# Fitting a minibinder to a Fic/DOC family protein

How can a small helical protein grip a surface that mixes exposed backbone, nonpolar side chains and scattered charges? Nonpolar groups need close packing, while polar groups need partners to replace the water they give up. That was the problem posed by this site on a Fic/DOC family protein from the Rhizobium/Agrobacterium group. All structures and binding changes here were computed from modelled interfaces, not measured.

Target sequence: MEQGLPSEALALKFEGYLSIHRHLFQDLYEWAGSLRPYTTSRNPGAPFAAPENIAPWMQKQFEFLQSQEYLRELGLSDFAAALASVANELNAAHPFIDGNGRVLRLWLQIVSEKAGFDLSLDRRHAGDWNEASRIGFLTGNCAPLSALLLANLTRLRH

Starting binder, 84 residues: SLPAWVEFILQLIEIIENGASPQFVARFSRVNSVGMSDENLEKAYEVVENKLDDLLKDSGIDVSEYKKKALEELQKEIEERKKQ

Predicted structure:
């Protein structure tokens, strides 16, 4: 799956994030790689970003990531916390009609690898992922997501 | 379609009526302010400051903390734009 990713995806820029969705879903959805044109919600009364706010919010997050040197040079625990925070901010945008979780998790693996870590999440983590993401989205408390990421990160050897 | 400030206010009312935390209102306000035009942003601020109480008066909900959180985030975005 990571093989054949567009080079834009590896650059860790907003257009690269869209290219991951296009890569994963181009054979399923005509709108692959495109932002949703309407509001979607996690639940009634918990909307994700309004469509006109998706791109500016996402761009702000990628600019922040760049300003933080793409989270390189961090210890494992600090990396997990910073990664969880960024993930929570991207999840608030929720940019696609469908496939948001798959794109976000793949993107987190790319960021981790470039920072010197392996992030291993599989289907057994789906429930914990959904709950940790819900808490971060609704409350701003990223500690559950940080703990989930930390438990599944290992440092790559040089 | 509705102006961005109207959509913002209607969604804010909906999330408050559905029992959202003040922390979620802050997050909602922060995320949904970044793409508004200056005019819509200023209008949203004015309406939250001066009309939110009236718009929710029949709900029985104390809006004071929600109002504080929303205004704080809208003001941060207004101030950030002045620095550019």
């Amino acid at each position: 799956m990571e093989q054949g990713l567009p080079s834009e995806a590896l650059a860790l820029k907003f257009e690269g994030y869209l290219s991951i969705h296009r890569h994963l879903f181009q054979d399923l959805y005509e709108w692959a790689g495109s932002l949703r044109p309407y509001t979607t919600s996690r639940n009634p009364g918990a909307p994700f970003a309004a469509p006109e706010n998706i791109a500016p919010w996402m761009q702000k997050q990628f600019e922040f990531l760049q300003s933080q040197e793409y989270l390189r040079e961090l210890g494992l625990s600090d990396f997990a916390a910073a990664l969880a925070s960024v993930a929570n901010e991207l999840n608030a945008a929720h940019p696609f009609i469908d496939g948001n979780g798959r794109v976000l998790r793949l993107w987190l693996q790319i960021v981790s690898e470039k920072a010197g870590f392996d992030l291993s999440l599989d289907r057994r983590h789906a429930g914990d992922w959904n709950e940790a993401s819900r808490i971060g989205f609704l409350t701003g408390n990223c500690a559950p997501l940080s703990a989930l990421l930390l438990a599944n990160l290992t440092r790559l050897r040089h | 379609s509705l102006p961005a400030w109207v959509e913002f206010i209607l969604q804010l009312i909906e999330i408050i009526e559905n029992g959202a935390s003040p922390q979620f209102v802050a997050r909602f306000s922060r995320v949904n302010s970044v793409g508004m035009s200056d005019e819509n942003l200023e209008k949203a601020y004015e309406v939250v400051e001066n009309k939110l109480d009236d718009l929710l008066k029949d709900s029985g909900i104390d809006v004071s903390e929600y109002k504080k959180k929303a205004l704080e985030e809208l003001q941060k975005e207004i101030e950030e734009r002045k620095k550019q």

Each design was made from the current lead, initially the starting binder, and compared with it.

## E7D and F24A

The first design shortened two binder side chains. Glu7 lay near the target's like-charged Glu52, and Phe24, in the binder's second helix, rested against the target's Ala46, Pro47, Phe137 and Leu138.

Predicted binding for the pair was far weaker than for the current lead. Asp7 remained near Glu52, while Ala24 only grazed Gly45 and Leu138. Losing the ring's broad nonpolar surface was the likely cost, though the edits were not tested separately.

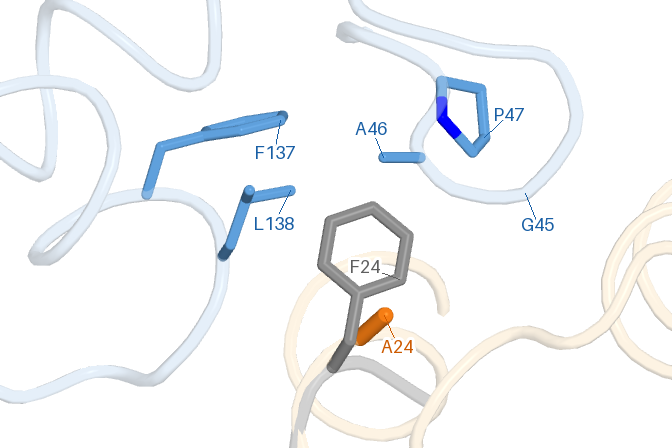
F24A beside target Gly45, Ala46, Pro47, Phe137 and Leu138, with the old side chain gray, the new one orange and target residues blue. In every panel, a dashed line is a polar contact in that particular model; the description keeps to bonds found in a majority of the models.

## E14R

This edit reversed the charge of Glu14, a residue in the binder's first helix with no lasting target contact.

The model predicted that the variant would outperform the current lead, and E14R was carried forward. Arg14 found no regular partner either, so the contacts did not explain the gain.

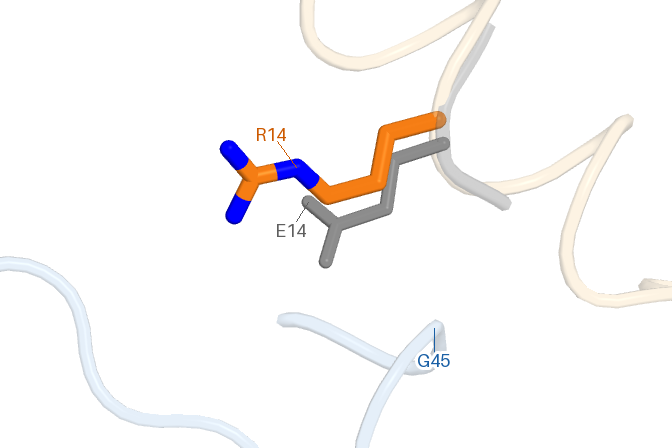
E14R near target Gly45.

## K69A

Lys69, in the binder's fourth helix and without a consistent target contact, was trimmed to alanine.

Modelled binding was essentially unchanged, and the edit was not kept. Ala69 also stayed clear of the target. Binder Arg27 stopped packing against target Phe137, at no apparent cost.

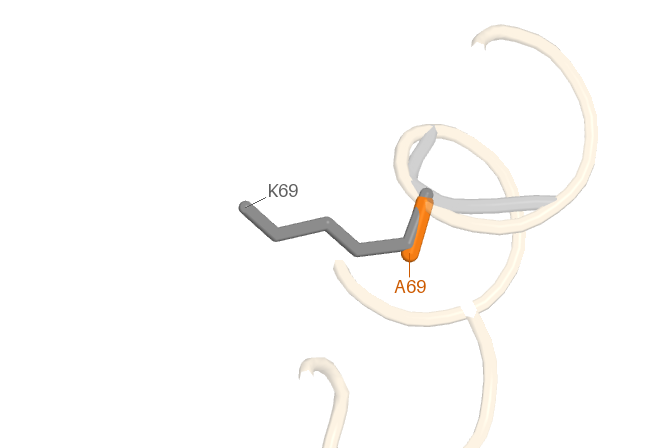
K69A, with no target residue close enough to draw.

## V34Q

Val34, in the loop after the binder's second helix, lay against the target's helical Pro56 and Trp57. It became the longer, polar glutamine.

In silico, this looked like a downgrade. Gln34 touched the same residues, but a flexible, amide-tipped chain probably suited their nonpolar rings less well than valine did.

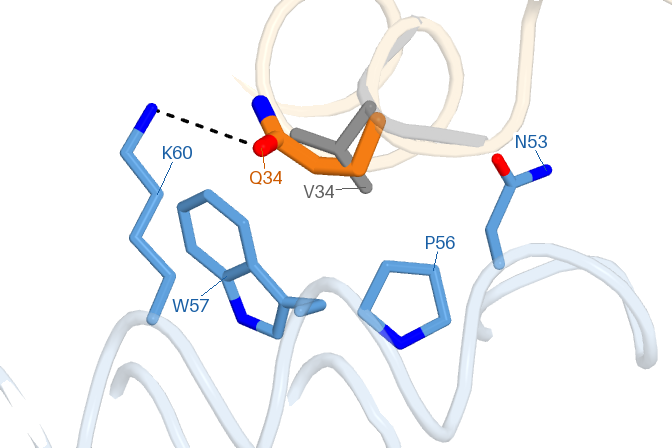
V34Q with target Asn53, Pro56, Trp57 and Lys60.

## N32Y

Binder Asn32, at the end of the second helix, hydrogen-bonded to the target's Ala50 backbone and to Asn53. Tyrosine replaced it.

The variant's predicted binding strength fell far below the current lead's. Tyr32 leaned on Ala50 without those hydrogen bonds, and binder Arg27 lost its bond to the target's Phe137 backbone. The bulky ring apparently could not stand in for a small amide that can both donate and accept hydrogen bonds.

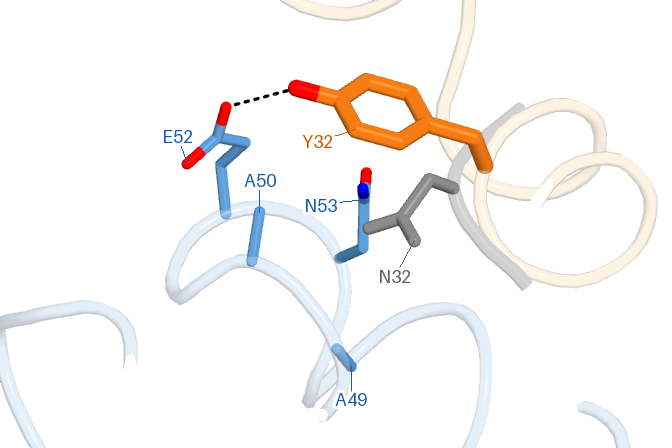
N32Y with target Ala49, Ala50, Glu52 and Asn53.

## R30V and N32L

Two polar binder residues became nonpolar. In the current lead, Arg30 lay against target Trp57 and formed a salt bridge with Glu89, while Asn32 bonded to Ala50 and Asn53.

The current lead was predicted to remain by far the better binder. The variant could not be placed reliably on the target, so its contacts were unknown. Neither new side chain can make hydrogen bonds, a plausible cause, but the blame could not be divided between them.

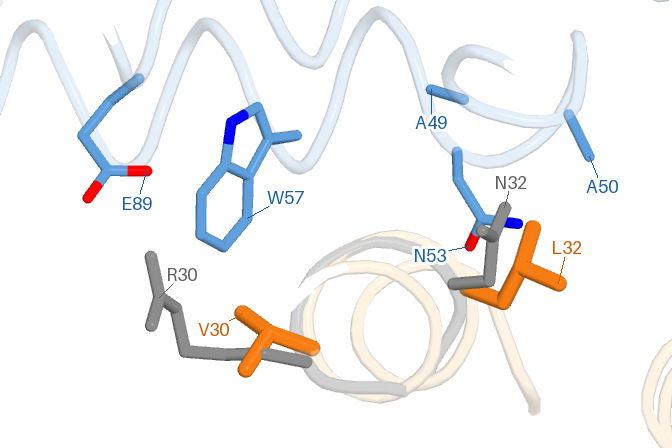
N32L and R30V laid onto the earlier design's pose, with target Ala49, Ala50, Asn53, Trp57 and Glu89.

## N18K and R30K

Lysine replaced both Asn18, which touched target Gly45 from the binder's first helix, and Arg30, the partner of target Trp57 and Glu89.

Together the edits improved computed binding, and both joined the current lead. Lys18 still touched Gly45, and Lys30 kept the Trp57 contact without the salt bridge, suggesting that this bridge was dispensable. The contacts offered no clear reason for the gain, and neither edit could be credited alone.

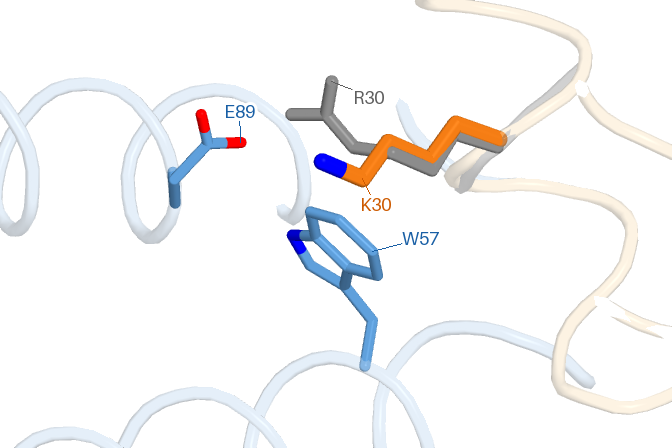
R30K with target Trp57 and Glu89.

## F24I

Binder Phe24, spanning the target's Ala46, Pro47, Phe137 and Leu138, became isoleucine, which is nonpolar but has no ring.

The calculation pointed to a step down in binding. Ile24 reached Ala46 and Leu138 but missed Pro47 and Phe137. As with alanine, a smaller side chain seemed unable to cover the whole patch.

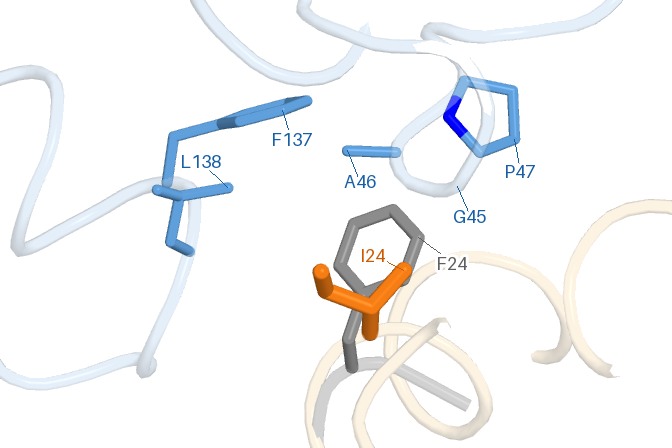
F24I with target Gly45, Ala46, Pro47, Phe137 and Leu138.

## V31K

Val31, in the binder's second helix, nestled against target Ala49 and Trp57. The edit put a charged lysine there.

Expected binding was far lower than for the current lead, and no dependable bound arrangement emerged. Forcing a charge against this nonpolar surface probably cost too much in lost hydration.

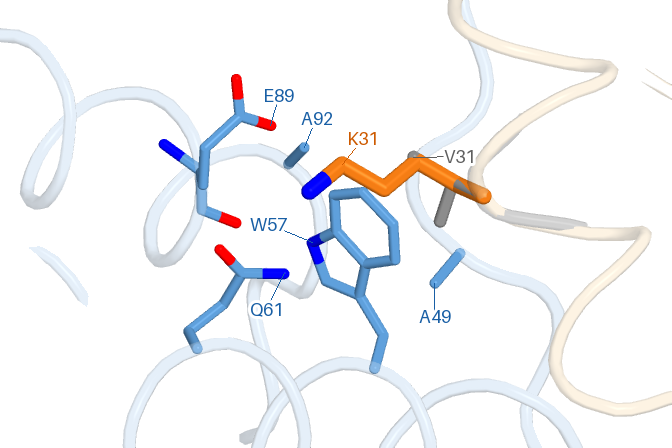
V31K laid onto the earlier design's pose, with target Ala49, Trp57, Gln61, Glu89 and Ala92.

## F28Y

This edit added a hydroxyl to Phe28, which sat against target Pro47 from the binder's second helix.

The variant was predicted to match the current lead and was not adopted. Tyr28 only brushed Pro47, while binder Gln11 came into contact with that proline, perhaps compensating.

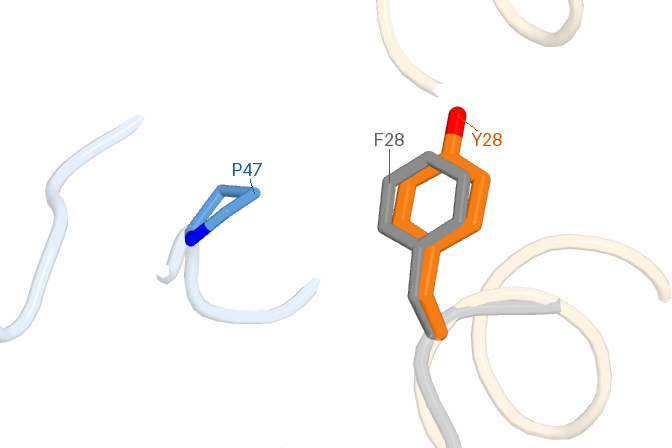
F28Y with target Pro47.

## V34L

Binder Val34, against target Pro56 and Trp57, grew by one carbon into leucine.

Modelled binding was greatly weakened. Leu34 kept both neighbours, but binder Glu77 lost its salt bridge to target Lys60. Since glutamine had also fared poorly, nonpolar character alone seemed insufficient, and valine's compact shape probably mattered.

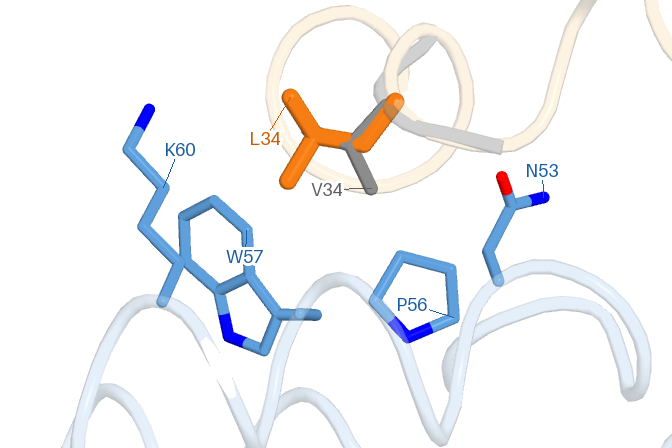
V34L with target Asn53, Pro56, Trp57 and Lys60.

## V31L

The same valine-to-leucine change was made at binder Val31, beside target Ala49 and Trp57.

Computationally it looked like a wash, and valine stayed. Leu31 retained those contacts and also reached Ala92. Taken with the lysine result, this suggested room for a larger side chain if it was nonpolar, although extra contact brought no predicted benefit.

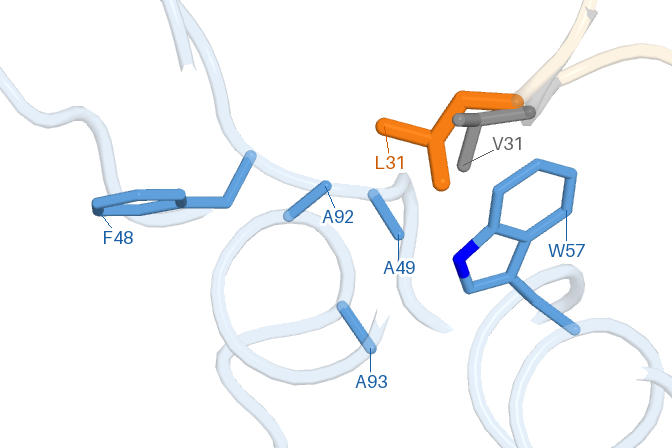
V31L with target Phe48, Ala49, Trp57, Ala92 and Ala93.

## F24I and R27N

Isoleucine again replaced binder Phe24 on the target's Ala46, Pro47, Phe137 and Leu138. Asparagine replaced binder Arg27, which formed a salt bridge with target Glu89 and a hydrogen bond to the Phe137 backbone.

Predicted affinity was far below the current lead's, with no trustworthy placement on the target. F24I alone had been less damaging, which implicated R27N, at least in this combination. Asparagine lacks arginine's charge and probably the reach to link both partners.

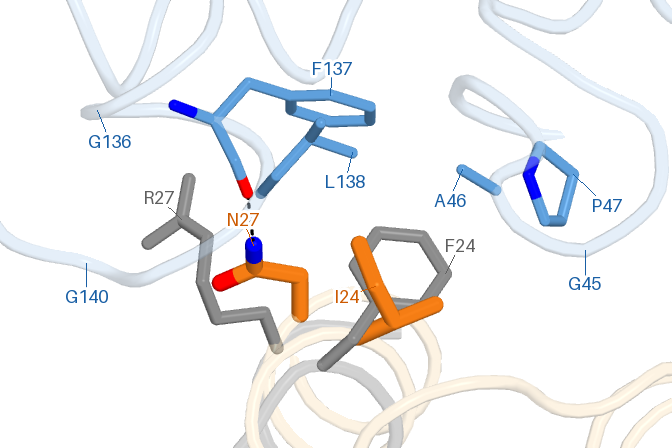
F24I and R27N with target Gly45, Ala46, Pro47, Gly136, Phe137, Leu138 and Gly140.

## A20G

Ala20, in the loop between the binder's first two helices, only skimmed target Gly45. The edit removed its methyl group.

The variant was expected to bind better and became the current lead. Gly20 had no persistent target contact, but binder Lys18 gained packing against target Pro44, and Asn32 against Asn53, while the Glu77 bridge to Lys60 disappeared. Glycine's backbone freedom may have let neighbouring residues settle more closely.

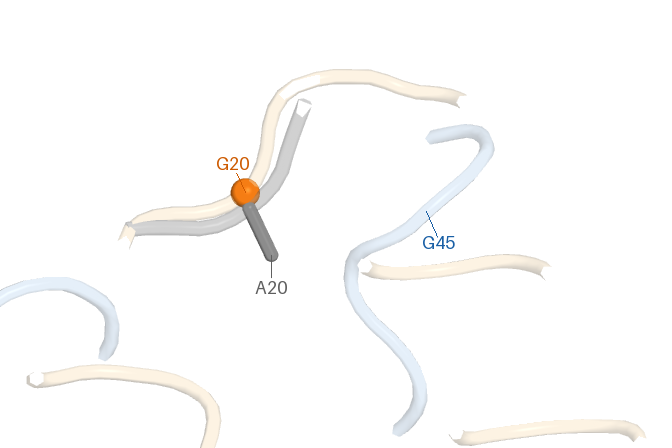
A20G near target Gly45.

## V34S

Binder Val34, still resting on target Pro56 and Trp57, became the small, polar serine.

The edit sharply weakened computed binding and was dropped. Ser34 left both rings and touched Lys60 instead. Binder Glu77 and Glu80 gained salt bridges to that lysine, which apparently could not make up for the lost nonpolar packing.

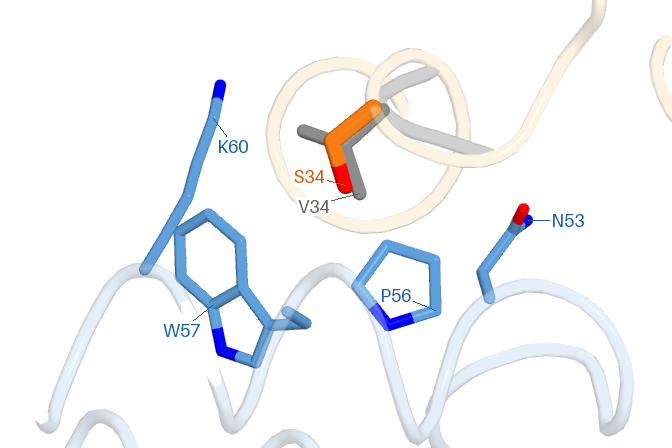
V34S with target Asn53, Pro56, Trp57 and Lys60.

## What this target wants from a binder

The best design carried E14R, N18K, A20G and R30K. It was predicted to bind far better than the starting binder, with a confidently modelled interface.

Final binder: SLPAWVEFILQLIRIIEKGGSPQFVARFSKVNSVGMSDENLEKAYEVVENKLDDLLKDSGIDVSEYKKKALEELQKEIEERKKQ

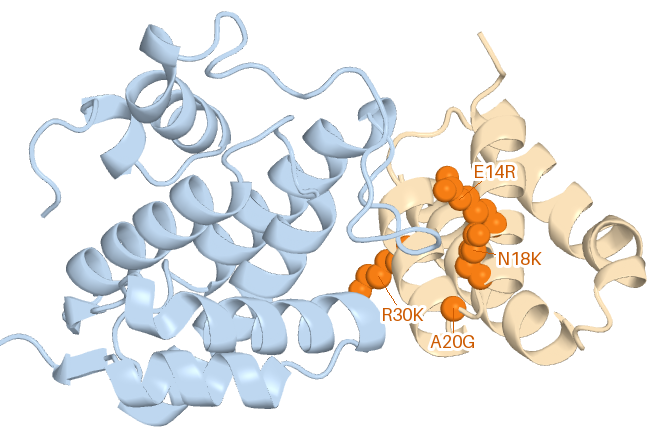
The final complex, with the target pale blue, the binder pale orange and side chains that differ from the start as orange spheres.

The predictions favored an interface carried by the binder's second helix and the following loop. Position 24 preferred a broad aromatic ring spanning the target's Ala46, Pro47, Phe137 and Leu138. Position 31 suited valine or leucine against Ala49 and Trp57, while position 34 preferred compact valine against Pro56 and Trp57. Position 28 accepted phenylalanine or tyrosine near Pro47.

Among polar residues, the predictions favored the long, positive Arg27 for the target's Glu89 and Phe137 backbone, and the small amide of Asn32 for the Ala50 backbone and Asn53. They disfavored shrinking position 24, charging position 31, making position 32 bulky or nonpolar, and making position 34 longer or polar.

The predicted gains came mostly around the edges of this core, from arginine at binder position 14, glycine at 20, and lysines introduced together at 18 and 30.